# A helical minibinder against a Bacillus DUF3841 protein

The starting design is a 75-residue minibinder that lays its second and fourth helices against a DUF3841 domain-containing protein from the Bacillus cereus group.

Target sequence: MIVYTVQTEEAWKQFKKLGYLEGNKEFIDSDDIYSYDWMVRVAKTKLPHYEGNYPIWVWEANNYPNRNHKAWGRKNSKMVILTLDVPKKWVLWSYFDYWCCAMTDGSTYLHTKNKCTLDEWYIYMDKKYGIIFNFDYLLSHPDWYLDKEDSLEKQGVIGKIPLYFV

Starting binder: SLTKRVIKILEEKGGLFDKMVEKMRDPENRHENKEKSEKEIRKIIEENLDASEEEIEKLIFRVIVKIYKEIFRGR

Predicted structure:
């Protein structure tokens, strides 16, 4: 399937040099790392082909032409958009708005609710946000977190990928 | 004027809102961005004074989610 990912020029240069691309923890804000750890755990459980650690974020072809992505991070960073052809079974899809809800709550929960064990964190996130991957349920229950301004835009998670997917 | 219920929500959730303002890409305007964001939250609260604490918390949560969406588009 054709998907799109936004990467820095430096990440693209390394991808070409190494022959593979994977997510890098060093670019994840410290407040967001717990939500990323949860997403990686779910991805490793659901995707038999997930390799590496932190995810590469991908977008459907139907959503790409309507996005004007700006670089997140340092001023004057240059970004590239990579077009990938990936196996469908390699990607874990969720609604982007619901993933943003999970990330928002995750940052609040650990920061404001005192320290908890990692297992307690995963149980909380699985219980509250495990449904974001179940499109049939979410479409039949539009009152969950869906609101008139929310989009049905999907975001994909993929692990380490080879250069020949470009 | 903010109610006691609204003040409690801001104390519990406002810390995340402050962090979102700090994540904005222009650190030289950090104080100005914080003031703009606080004004947005106060406006929502003032427009919804008769709402329950749960409803106000949901509205503030949605504002924070929209900020996340703007920051994380293009990853």
């Amino acid at each position: 399937m054709i998907v799109y990912t936004v990467q820095t020029e430096e990440a693209w240069k390394q991808f070409k040099k190494l022959g593979y691309l994977e997510g890098n923890k060093e670019f994840i804000d410290s407040d967001d790392i717990y939500s990323y750890d949860w997403m990686v755990r779910v991805a490793k459980t659901k995707l038999p082909h997930y390799e590496g650690n932190y995810p590469i974020w991908v977008w459907e072809a139907n959503n790409y032409p309507n996005r004007n992505h700006k670089a997140w991070g340092r001023k004057n960073s240059k970004m590239v958009i990579l077009t990938l052809d990936v196996p469908k079974k390699w990607v874990l899809w969720s609604y982007f708005d619901y993933w943003c809800c999970a990330m928002t709550d995750g940052s609040t929960y650990l920061h404001t609710k005192n320290k908890c064990t990692l297992d307690e964190w995963y149980i909380y996130m699985d219980k509250k946000y495990g449904i974001i991957f179940n499109f049939d349920y979410l479409l039949s229950h539009p009152d969950w977190y869906l609101d008139k301004e929310d989009s049905l835009e999907k975001q994909g998670v993929i692990g380490k990928i080879p250069l020949y997917f470009v | 004027s903010l109610t006691k219920r609204v003040i409690k929500i801001l104390e519990e959730k406002g810390g995340l809102f402050d962090k979102m303002v700090e994540k904005m890409r222009d650190p030289e305007n950090r104080h100005e961005n914080k003031e703009k964001s606080e004004k947005e939250i106060r406006k929502i609260i003032e427009e919804n004074l008769d709402a329950s604490e749960e409803e106000i918390e949901k509205l503030i949560f949605r504002v924070i989610v929209k900020i996340y969406k703007e920051i994380f588009r293009g990853r």

On binder helix 4, F61, I64, V65, Y68 and F72 cover a target patch formed by C100, C101, M103 and T104. Around it, binder lysines and arginines pair with the target's acidic D29, D31, D32, D97, D147, D150 and E153. Every structure and change in binding described here comes from calculation, not experiment. Each mutant is built on the best design so far, the incumbent, and compared with it.

## The central patch and the helix 3 flank

The first mutant carries Y68L, replacing a tyrosine that rests on target M103 and T104 and hydrogen-bonds to D32 and S107. Predicted affinity falls, and the binder can no longer be placed reliably. Leucine is shorter and has no hydroxyl, so it probably cannot serve both the nonpolar patch and its polar edge.

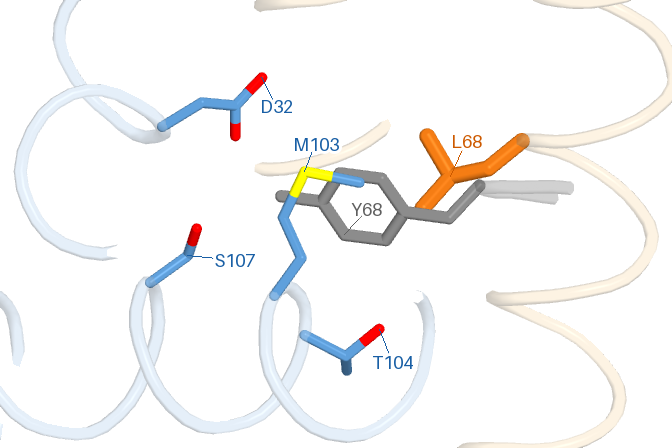
Y68L overlaid on the earlier pose, with the old side chain gray, the new one orange, and target D32, M103, T104 and S107 blue. In every panel, a dashed line is a polar contact in that particular model; a bond that most other predictions lack is treated as absent in the text.

The swap E38K reverses the charge of a helix 3 residue that has no lasting contact with the target. Predicted affinity rises sharply, and this mutant becomes the incumbent. The lysine has no regular partner either, but the binder settles differently. Its K4 and R30 gain salt bridges to target E149 and D29, respectively, while its L16, K19 and K23 give up some contacts. A better overall charge match to the acidic surface is a plausible cause.

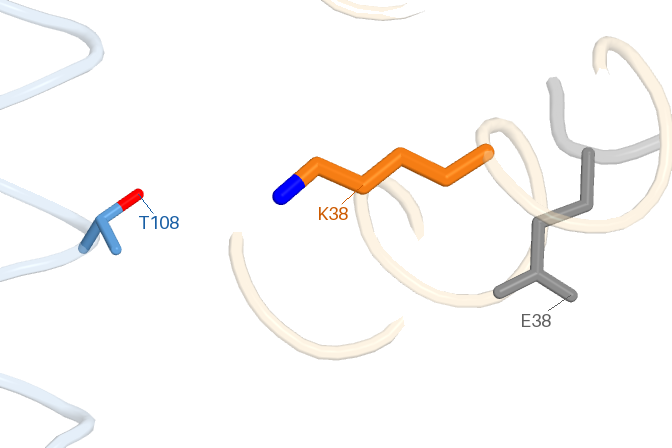
E38K near target T108, with the old binder overlaid on the new pose.

Also on helix 3, R30H replaces an arginine that forms salt bridges with target D29 and D32. The calculation disfavors it. Histidine lies against target D29 and D31 but makes neither bridge, presumably because it is shorter and mostly uncharged.

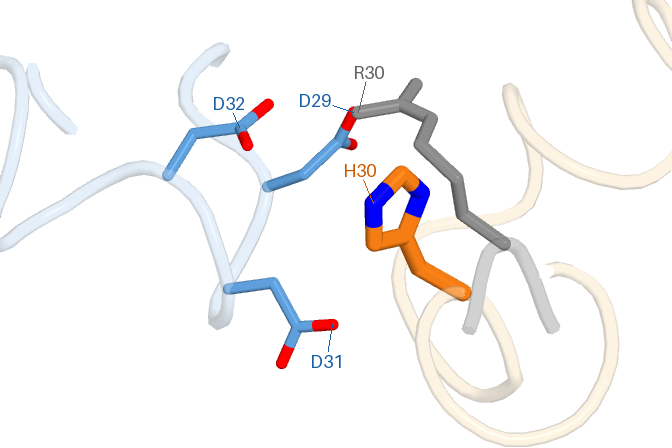
R30H beside target D29, D31 and D32.

## The charged rim and the chain ends

One mutant combines R25N, K69D and R73H. Binder R25 hydrogen-bonds to target N66, binder K69 lies across target F96 and C100 while pairing with D97 and D150, and binder R73 pairs with target E153. The modelled interaction gets much weaker, and no dependable arrangement emerges. Removing three positive charges and placing an acid near target D97 probably spoils the charge match, though no single swap can be blamed.

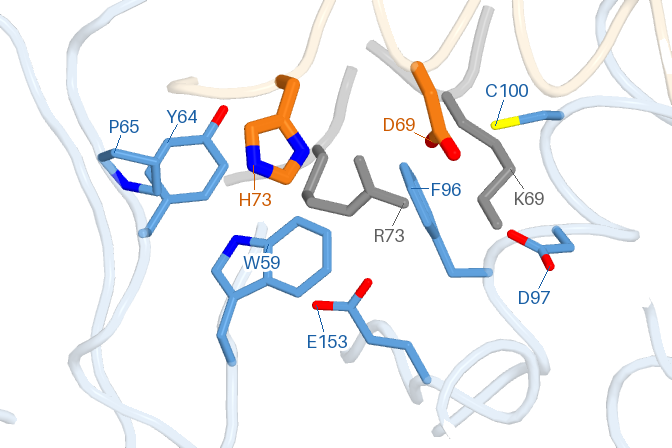
R73H and K69D among target Y64, F96, D97, C100 and E153.

S1H, K4D and K34Y are tried together. Binder S1 hydrogen-bonds to target D147 and E149, binder K4 pairs with target E149, and binder K34 hydrogen-bonds to target S107. Predicted affinity falls steeply, leaving the binder's position uncertain. An aspartate facing target E149 may be repelled, but its effect cannot be separated from the other swaps.

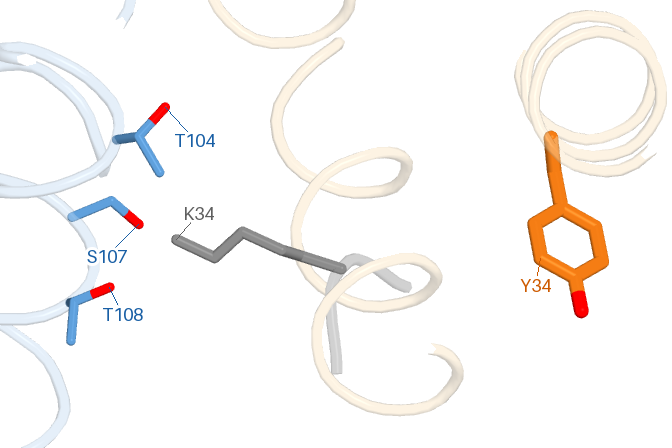
K34Y overlaid on the earlier pose, near target T104, S107 and T108.

R73L changes a tail arginine that leans on target Y64 and F96 and forms a salt bridge with E153. The modelled interaction weakens. Leucine still meets both aromatic rings and also touches target R67, but offers nothing to E153. Nonpolar contact alone seems insufficient here.

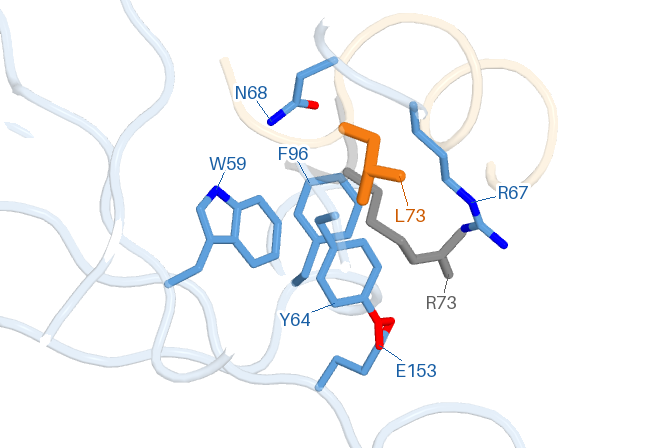
R73L with target Y64, R67, F96 and E153.

The next mutant joins K69E, F72M and R73Q. In the incumbent, K69 pairs with target D97 and D150, F72 sits on target F96 and M103, and R73 pairs with target E153. This combination is disfavored by the calculation. Methionine keeps the phenylalanine's partners, but the glutamine only grazes the target, and the glutamate lies close to target D97. Lost salt bridges and like-charge repulsion are the likely costs.

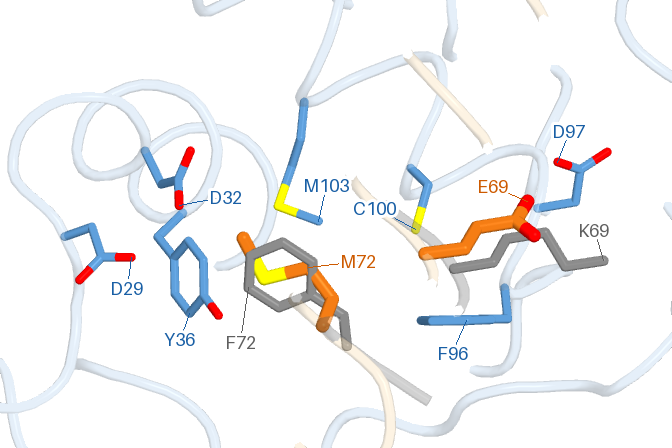
K69E and F72M facing target F96, D97, C100 and M103.

## The edge of helix 4 and the tail

K66E reverses the charge of a helix 4 lysine that pairs with target D150. Predicted affinity rises, and the swap joins E38K in the incumbent. Local contacts do not explain this, since the glutamate loses the bridge and sits near the like-charged target D97. However, binder F61, I64 and V65 gain contacts with target D105, T104 and C100, respectively, so the helix may seat better without the lysine.

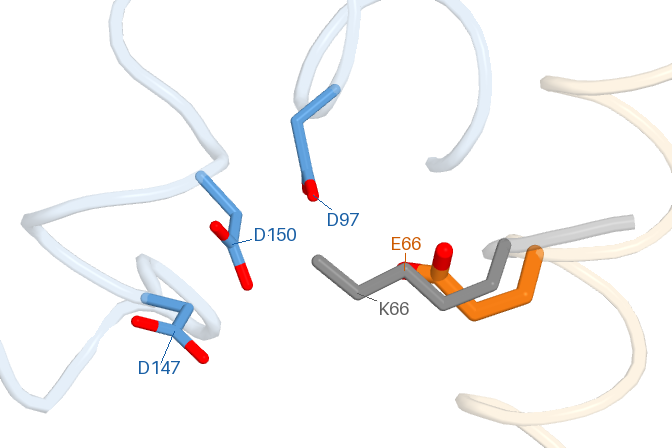
K66E near target D97, D147 and D150.

R62L, E66Y and R75V come as a set. Binder R62 touches target Y145 and hydrogen-bonds to its backbone, binder E66 lies near target D97, and binder R75 rests on target W72 while bonding to the backbone of F27. The modelled interaction gets stronger, and all three swaps are carried forward. The leucine has no consistent partner, but the tyrosine meets target L146 and hydrogen-bonds to D150. The valine keeps the W72 contact, and its backbone bonds to target W59. Trading a repulsive charge for a neutral hydrogen-bond donor may help, although no mutant isolates that step.

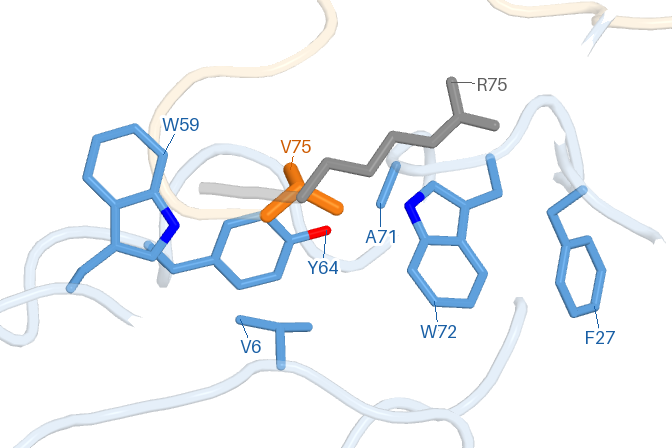
R75V among target F27, W59, Y64 and W72.

E70F puts an aromatic ring at a helix 4 position that does not regularly reach the target. Predicted affinity is essentially unchanged, and the incumbent stays. The ring only brushes target R67, probably burying too little surface to matter.

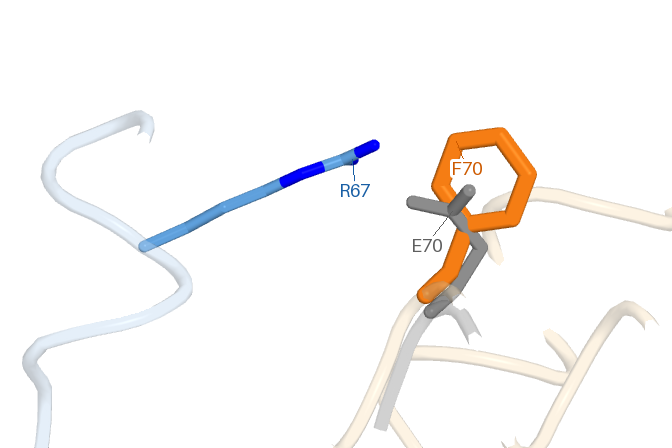
E70F beside target R67.

## The binding face and its borders

On helix 3, H31N replaces a histidine that hydrogen-bonds to target D31 and touches H111. The calculation shows no clear preference, so histidine is retained. Asparagine loses the contact with target H111 but preserves the hydrogen bond, which may be the more useful interaction.

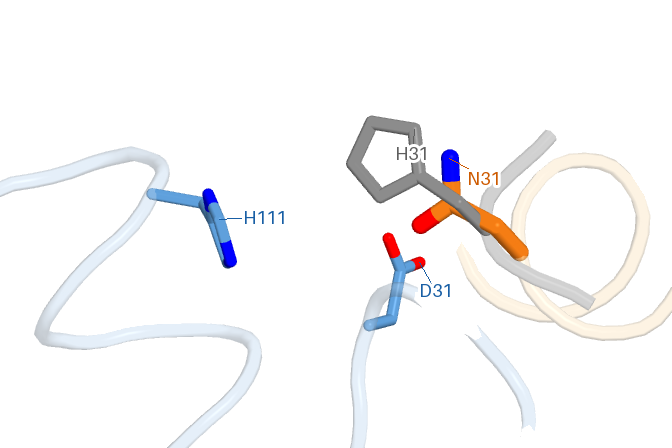
H31N with target D31 and H111.

Another mutant carries V65Q, Y68F and G74A. Binder V65 nestles among target C100, C101 and T104. Binder Y68 hydrogen-bonds to target D32 while covering C100 and M103, and binder G74 skims target V6, W59 and Y64. The calculation strongly disfavors the mutant and finds no trustworthy placement for it. A polar amide in the central patch, a missing hydroxyl and a less flexible tail could each contribute.

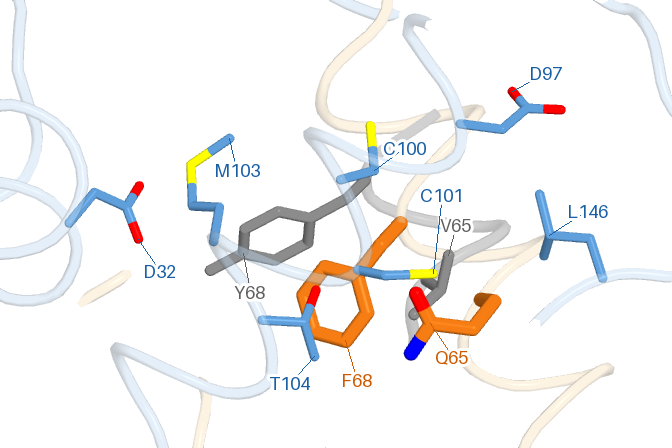
V65Q and Y68F with target D32, C100, C101, M103 and T104.

R73Q is now tried alone, replacing an arginine that touches target F96 and pairs with E153. The modelled interaction holds about level, and arginine stays. Glutamine lies against target Y64 and F96 and hydrogen-bonds to E153. Set beside R73L, made on an earlier incumbent, this suggests that a polar link to that glutamate matters more than a full charge.

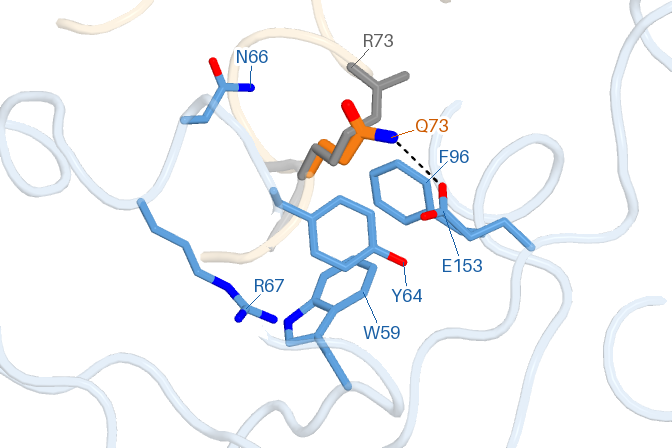
R73Q with target Y64, F96 and E153.

In helix 2, R25K replaces an arginine that touches target K70 and shares a backbone hydrogen bond with G73. Predicted affinity hardly moves, and the swap is not kept. Lysine contacts target A71 instead and the backbone bond disappears, while binder K69 gains a bridge to target D150. This border appears to tolerate some rearrangement.

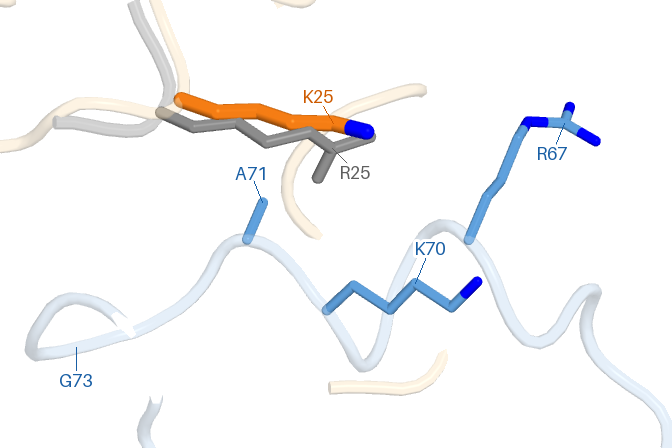
R25K near target R67, K70, A71 and G73.

K34L, F61L and V65A are made together. Binder K34 pairs with target D31 and hydrogen-bonds to S107, while binder F61 and V65 between them cover target C100, C101, T104 and D105. Predicted affinity falls a long way. The binder moves, the leucine at 34 makes only glancing contact, and neither smaller helix 4 side chain reaches target T104. Binder H31 also lets go of target D31. Looser central packing and lost polar anchors probably share the cost.

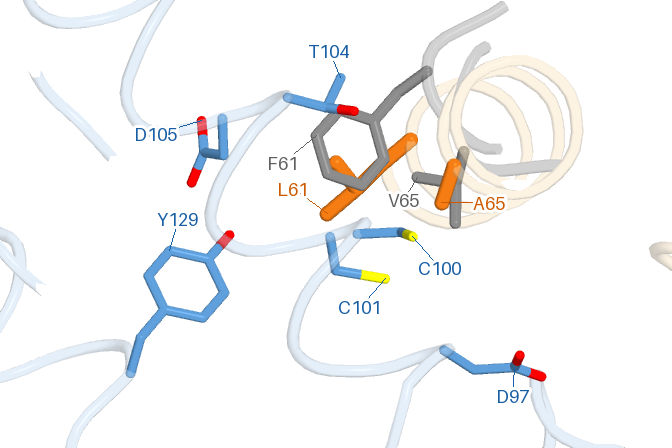
F61L and V65A over target C100, C101, T104 and D105.

## What the target surface asks of a binder

The best design carries E38K, R62L, E66Y and R75V. Its predicted affinity is far above that of the start, and in its confidently modelled interface K38 hydrogen-bonds to target T108.

Final binder: SLTKRVIKILEEKGGLFDKMVEKMRDPENRHENKEKSKKEIRKIIEENLDASEEEIEKLIFLVIVYIYKEIFRGV

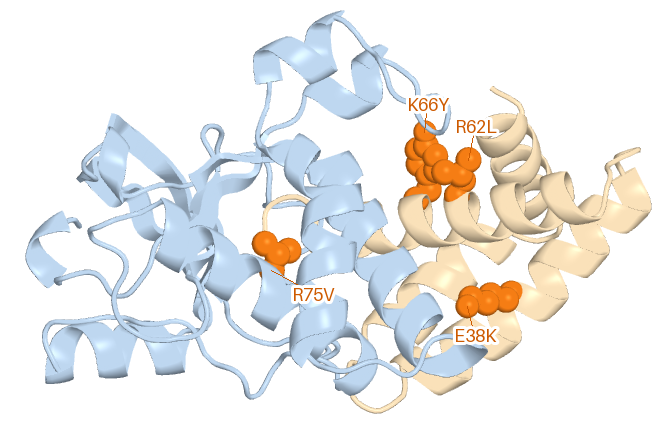
The whole final complex, with the target pale blue, the binder pale orange and side chains that differ from the start as orange spheres.

The predictions favor a helix that covers target F96, C100, C101, M103 and T104 with well-fitting nonpolar side chains. Here these are binder F61, I64, V65 and F72, together with Y68, whose hydroxyl also reaches target D32. Around this center they favor positive charge at binder positions 30 and 38, and probably at 4, 34 and 69, which change only in combinations. Hydrogen-bond donors suit binder positions 31 and 73. At 66, glutamate is preferred to lysine, and tyrosine does better still when accompanied by L62 and V75, so a salt bridge is not always worth preserving.

The calculation disfavors mutants that shrink the central side chains or make them polar, that put acids at binder positions 4 or 69, or that take away the salt bridges of R30 or the polar link to target E153.